A glutamate on one helix of the target, a bacterial four-helix bundle protein, was the most distinctive residue of the site: it took hydrogen bonds from both backbone and side chain of a nanobody's CDR2 loop. All structures and binding outcomes described here were computed, and none was measured experimentally.

Target sequence: MKTERKNINRGFKRLNVWKDSVLLYILAYKIFGKFPFELKKIAANNIDAAHSISRNIAEGYCRRSLKEYLNHLNIALGSCGEFHSCYESCMQAEQISEEEYEELDVLHYKVENQLLKLIESLQRKQKGGQWKNTFPVE

Starting nanobody: QVQLQESGGGLVQPGGSLRLSCAASGDTSSINSMGWYRQSPGKQRELVATILLSGITAHVYSVKGRFTISRENAKNAWYLQMNSLKPEDTGVYYCHAMTIDGGDSWGQGTQVTVSS

Computed backbone of the complex, before any changes:
Amino acid sequence: MKTERKNINRGFKRLNVWKDSVLLYILAYKIFGKFPFELKKIAANNIDAAHSISRNIAEGYCRRSLKEYLNHLNIALGSCGEFHSCYESCMQAEQISEEEYEELDVLHYKVENQLLKLIESLQRKQKGGQWKNTFPVE
Amino acid sequence: QVQLQESGGGLVQPGGSLRLSCAASGDTSSINSMGWYRQSPGKQRELVATILLSGITAHVYSVKGRFTISRENAKNAWYLQMNSLKPEDTGVYYCHAMTIDGGDSWGQGTQVTVSS
């Protein structure tokens, strides 16, 4: 039986928003990865935008301070907006089906709301002084 | 509101097979995706497999090639075929639905135990 590798920085894997953002990335990969050769740059950009959400959540989690964590979560929120524009544009250009759009949009909506709630929760901790940095900054 | 009920769990030897079933009732037209999660003692609930209305599936890497998710067109049932079972697959398996409002519905769970 393989021992699970754990430390404080690997805690981002327990965040529901991170887990669901990875599922959103998988969905984006499967939908946009089927685009024909002439659309490969669009597909790569769309997939990257989805992937950026989970990357910034994890990066922020691993920062030393709450201020830095919130900064990266705001970048992740910006990536949510970028990805939303990506799949909305593809729907209007008839490059994805209404069913594919709906599947993307429902999961994206869930992730976006989870991210907004996480940001709000951390902002309250910032105002209340309830956050301790993972390690002393020296 | 969507109600979910699992069946098909049990005790099986390593290398064996089980088929889990999920029955959905209530507002099943609101279901956007269908899935299975599992929870081992002392661990968080983790995704095992999901299937979307389009037929797109995703599986966690540890079960890829061994587990297959499928569903009924009517959104009232979906299944997890589990082959080549290993002791690390032991846990409580929950069926899951995501609804069009981004919400989650969960079953009560069914125990799967893989032991010699």

Residues are numbered sequentially along each chain, not by an antibody scheme. The glutamate, Glu103, was held by the binder's Leu53 and Ser54. Other CDR2 residues lay against the target's Leu27, Lys30 and Ile31, CDR3 covered Val106, Leu107 and Lys110, and the binder's framework Gln44 reached Arg14 and Lys19. Each variant carried one edit and was compared with the parent, the best design up to that point.

## Asn32Val

With Asn32Val installed, the nanobody was predicted to be an inferior binder. Asn32, in CDR1, had rested against the target's Val106. Valine might seem a natural partner for that hydrophobic residue, but the variant could not be placed on the target with confidence, leaving no reliable contacts to explain the loss.

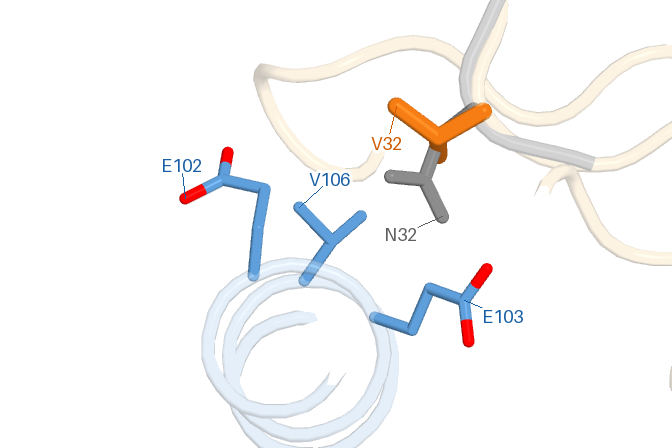
Asn32Val near the target's Glu102, Glu103 and Val106, with the old side chain in gray, the new one in orange and target residues in blue. Dashes in these pictures mark polar contacts in a single prediction; the text follows the consensus of the predictions, so the two can differ.

## Ile56Phe

Ile56Phe kept the predicted affinity about unchanged. In CDR2, the ring retained isoleucine's contacts with the target's Leu27 and Lys30 but not Ile31, and the binder shifted. Its Tyr37 and Arg45 now reached the target's Asn16, and Tyr37 also bonded to Lys110, while contacts to Arg14, Leu27 and Glu103 were lost elsewhere. Gains and losses may have cancelled, and the parent was retained.

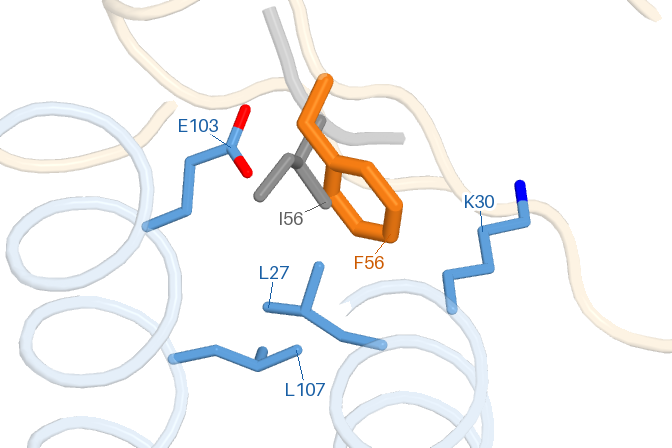
Ile56Phe with the target's Leu27, Lys30, Glu103 and Leu107, the old binder superposed on the new pose.

## Leu52Tyr

The Leu52Tyr variant was predicted to bind the target far better. Like leucine, this CDR2 tyrosine lay against the target's Leu27 and Glu103, and the binder's Ser54 actually lost a backbone hydrogen bond to Glu99. The contacts alone thus did not explain the gain, although a broad ring may have filled the space between the two helices more completely. This variant became the parent.

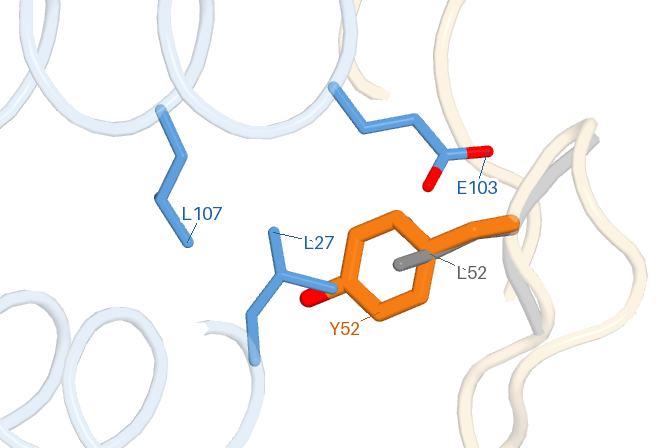
Leu52Tyr beside the target's Leu27, Glu103 and Leu107.

## Gly102Arg

With Gly102Arg installed, the modelled binder was far inferior. The CDR3 glycine had only grazed the target's Val106 and Lys110. Arginine formed a salt bridge with Asp105 and leaned on Val106 and Tyr109, while the binder's Leu53 gained contact with Glu99. These apparent gains did not account for the result; possibly the long cation crowded the loop or sat poorly near Lys110.

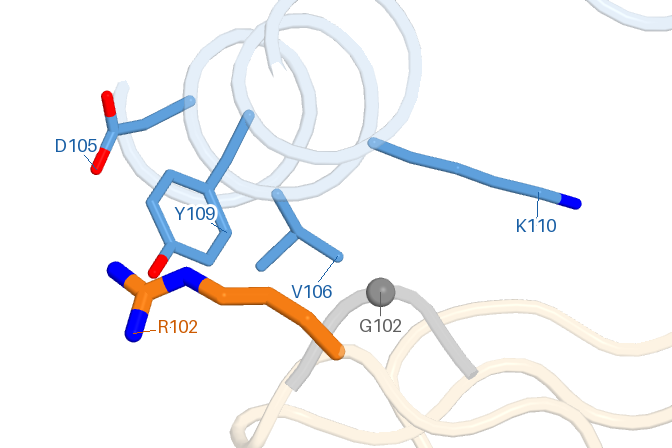
Gly102Arg among the target's Asp105, Val106, Tyr109 and Lys110.

## Ala58Ile

Ala58Ile raised the predicted affinity. Alanine, in CDR2, had scarcely reached the target's Ile26 and Lys30, whereas isoleucine settled against both and extended to Leu23 and Leu27. The larger aliphatic group probably buried a hydrophobic patch that a methyl group had left uncovered. The edit was carried forward alongside Leu52Tyr.

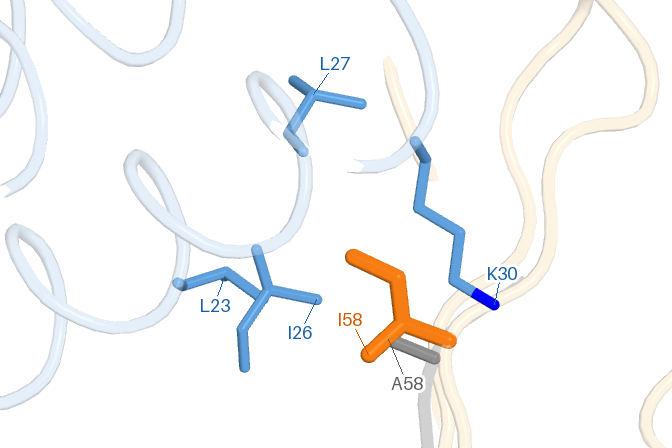
Ala58Ile against the target's Leu23, Ile26, Leu27 and Lys30.

## Thr57Lys

The Thr57Lys variant was expected to bind about as well as the parent and was not adopted. Thr57, in CDR2, had bonded to the target's Lys30 through its backbone, while lysine made only marginal contact there. Neither the lost hydrogen bond nor the added charge had an evident cost, which suggested that this position contributed little.

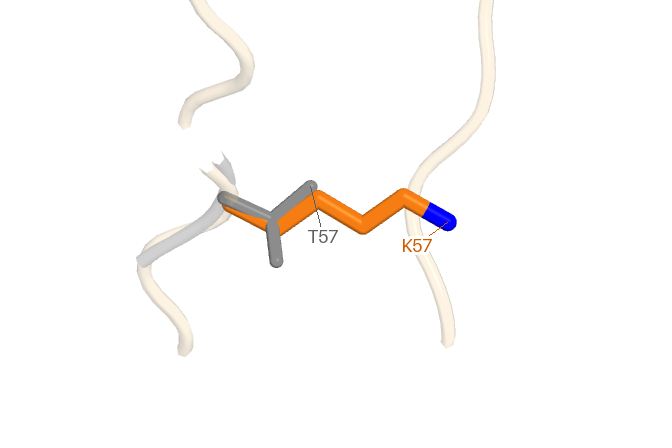
Thr57Lys, with no target residue near enough to be drawn.

## Asn32Tyr

Carrying Asn32Tyr, the nanobody was a far inferior binder in the prediction. Tyrosine kept asparagine's contact with the target's Val106 and added Glu102, so the contacts offered no explanation. Since the much smaller valine had also done poorly, bulk alone was an unlikely cause, and the small polar asparagine may instead have supported the local shape of CDR1.

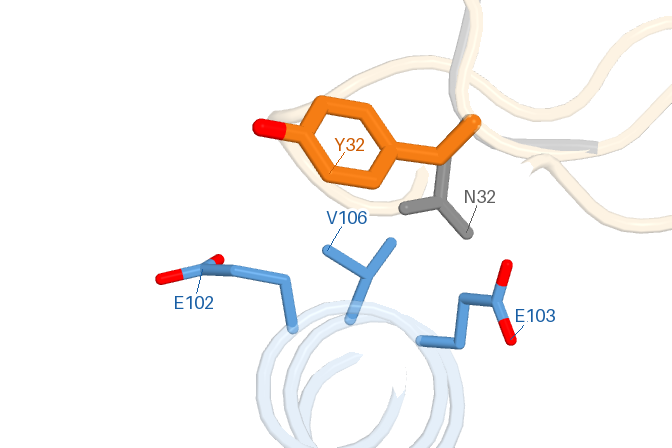
Asn32Tyr near the target's Glu102, Glu103 and Val106.

## Met98Leu

The effect of Met98Leu was to raise the computed affinity. Both side chains sat in CDR3 against the target's Val106 and Leu107, and the only new contact was between the binder's Ser54 and Glu99. Leucine, branched and less flexible than methionine, may have fitted this aliphatic surface more snugly. The edit joined Leu52Tyr and Ala58Ile in the parent.

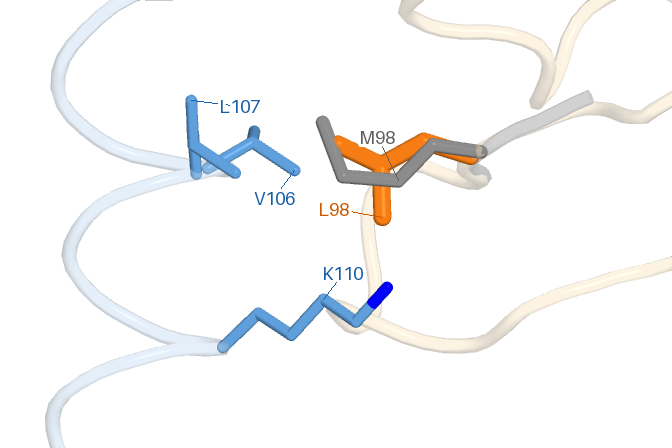
Met98Leu beside the target's Val106, Leu107 and Lys110.

## Ile100Arg

The Ile100Arg variant bound about as well as the parent in the model. Arginine, like the CDR3 isoleucine it replaced, merely brushed the target's Glu102 and Val106. No salt bridge formed with the glutamate, so an opposite charge nearby seemed insufficient to help.

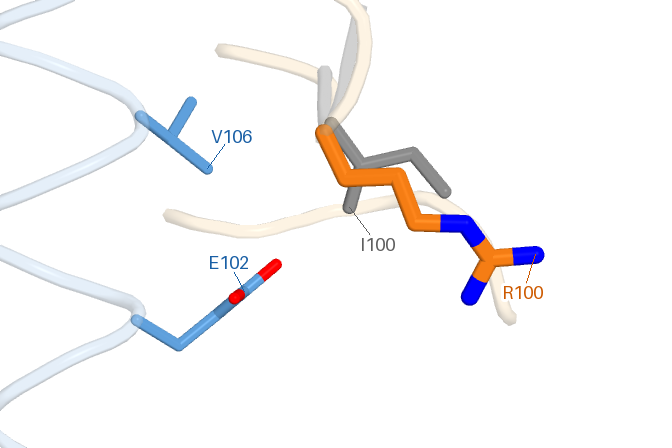
Ile100Arg near the target's Glu102 and Val106.

## Ile100Lys

With Ile100Lys installed, the nanobody was predicted to be an equivalent binder. Lysine likewise stayed at the fringe of the target's Glu102 and Val106. A flexible charged side chain there could presumably remain in water, gaining and costing little, and the parent kept its isoleucine.

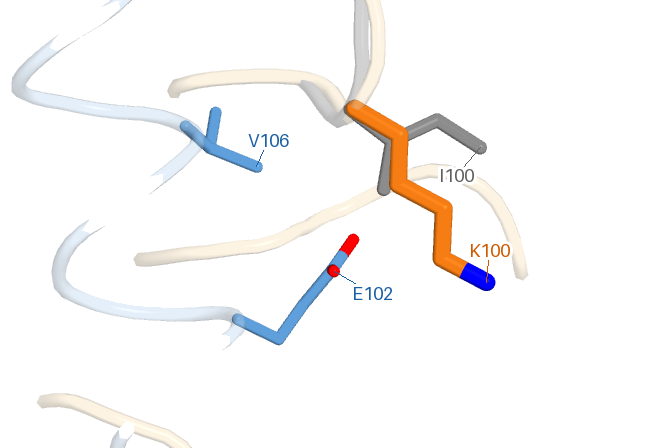
Ile100Lys near the target's Glu102 and Val106.

## Ile58Val

Ile58Val left the expected affinity essentially unchanged. Valine, one carbon smaller, lost the target's Leu27 but still met Leu23, Ile26 and Lys30. Given the earlier gain over alanine, covering this patch with a branched hydrophobic group appeared to matter more than reaching Leu27. Isoleucine stayed in the parent.

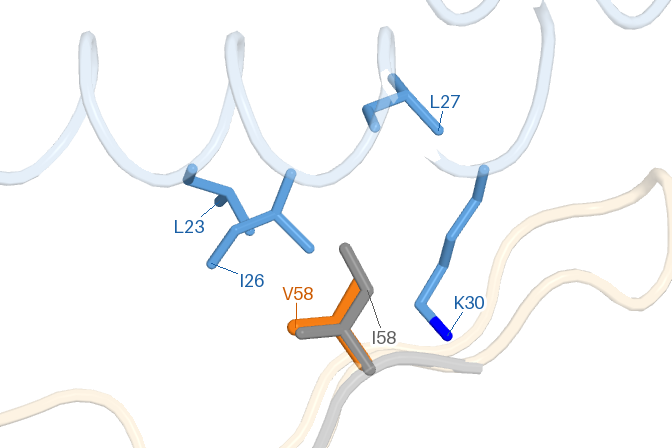
Ile58Val against the target's Leu23, Ile26, Leu27 and Lys30.

## Tyr52Trp

The Tyr52Trp variant was predicted to bind the target about as well as the parent. Tryptophan kept tyrosine's contacts with the target's Leu27 and Glu103 and extended to Leu23. The binder's Leu98 gained Lys110, but its Ile58 lost Leu27. Either aromatic ring seemed to fill the space adequately, the larger one partly at a neighbor's expense, and tyrosine was retained.

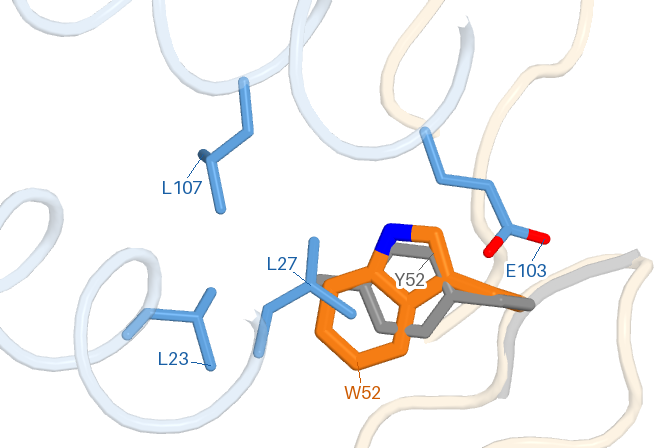
Tyr52Trp among the target's Leu23, Leu27, Glu103 and Leu107.

## Leu98Tyr

With Leu98Tyr in place, the computed binder was far inferior. Tyrosine kept contact with the target's Leu107, reached Lys110 and formed a hydrogen bond with Asp20, but gave up Val106, which both leucine and methionine had covered. The long, rigid side chain probably suited this aliphatic surface poorly, and the new polar bond did not compensate.

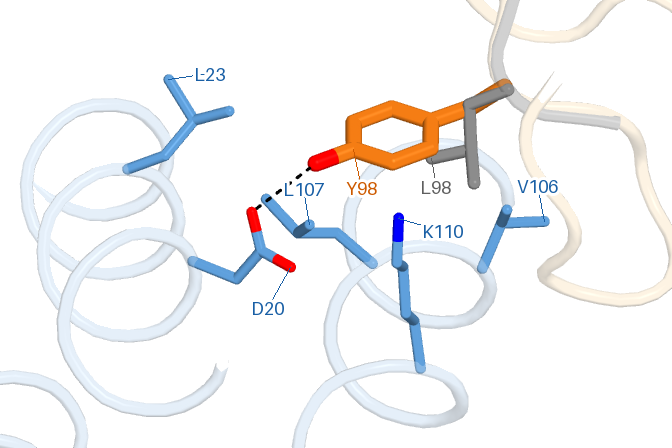
Leu98Tyr among the target's Asp20, Leu23, Val106, Leu107 and Lys110.

## Ile100Leu

Ile100Leu made little difference to the predicted affinity and was not kept. Leucine rested on the target's Glu102, where isoleucine had only skimmed Glu102 and Val106. With aliphatic and basic residues performing alike, the position appeared peripheral to the interface.

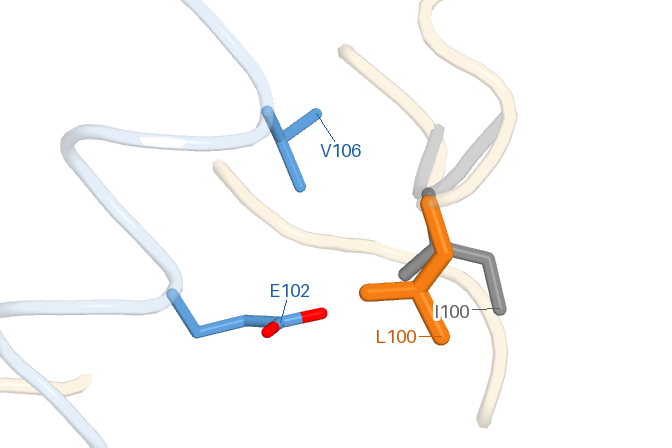
Ile100Leu near the target's Glu102 and Val106.

## Gly102Ser

The Gly102Ser variant was modelled as binding about as well as the parent, which kept its glycine. That residue had lightly touched the target's Val106, Tyr109 and Lys110; serine formed a hydrogen bond to the Val106 backbone and lay against Lys110. Set beside the arginine result, this suggested that the position accepted a small neutral side chain without profiting from it.

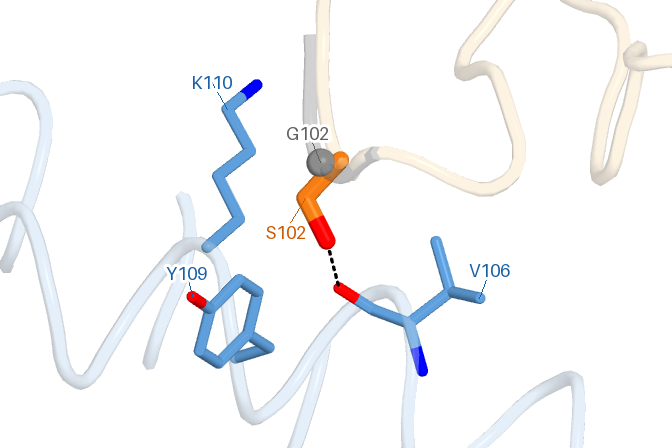
Gly102Ser beside the target's Val106, Tyr109 and Lys110.

## Ile56Lys

Ile56Lys gave what was predicted to be a far inferior binder. Isoleucine had nestled against the target's Leu27, Lys30 and Ile31, but no dependable pose emerged with lysine. Because phenylalanine had been tolerated, the likely difficulty was a positive charge on a hydrophobic patch bordered by the target's own lysine.

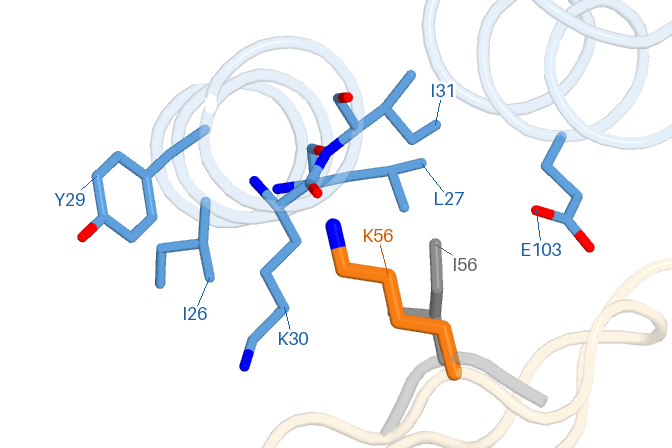
Ile56Lys superposed on the parent's pose, with the target's Ile26, Leu27, Tyr29, Lys30, Ile31 and Glu103.

## Asp104Phe

Asp104Phe sharply lowered the predicted affinity. The CDR3 aspartate had formed a salt bridge with the target's Lys110, whereas phenylalanine could only lie against that side chain. Nonpolar contact was apparently a poor substitute for the charge pair.

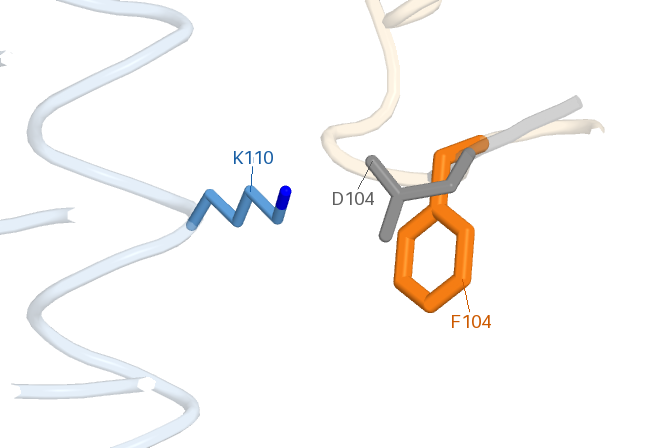
Asp104Phe beside the target's Lys110.

## What the predictions favored

The best design overall was Leu52Tyr/Ala58Ile/Met98Leu, which had a confidently modelled interface and was predicted to bind far better than the starting nanobody.

Final sequence: QVQLQESGGGLVQPGGSLRLSCAASGDTSSINSMGWYRQSPGKQRELVATIYLSGITIHVYSVKGRFTISRENAKNAWYLQMNSLKPEDTGVYYCHALTIDGGDSWGQGTQVTVSS

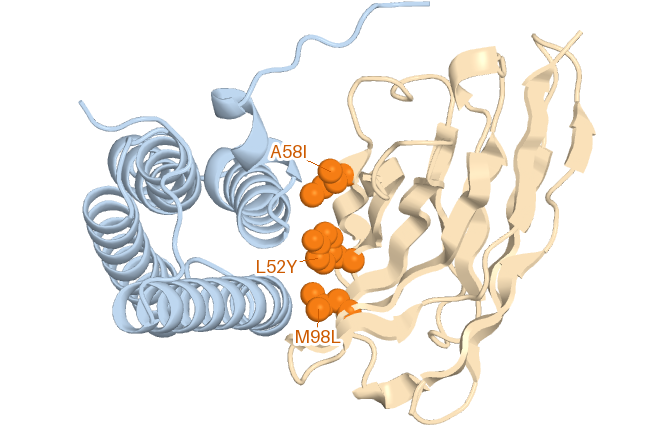
The final complex, with the target in pale blue, the binder in pale orange and the side chains that differ from the start as orange spheres.

The predictions favored close hydrophobic cover of two target helices. The binder was best served by an aromatic residue at position 52 against Leu27 and Glu103, isoleucine or valine at 58 against Leu23, Ile26 and Lys30, and leucine at 98 on Val106 and Leu107. They also favored keeping a hydrophobic residue at 56, asparagine at 32 and the aspartate at 104 that paired with Lys110. The hydrogen bonds from the binder's Leu53 and Ser54 to Glu103, and from Gln44 to Arg14 and Lys19, were present in the final design, but those residues were never edited.

Binder positions 57 and 100 tolerated the edits tried, and 102 accepted glycine or serine. The choices to avoid, by these predictions, were lysine at 56, arginine at 102, tyrosine at 98, phenylalanine at 104, and valine or tyrosine at 32. Several of these made new contacts and still fared far worse, so the fit of a side chain appeared to matter more than how much of the target it touched.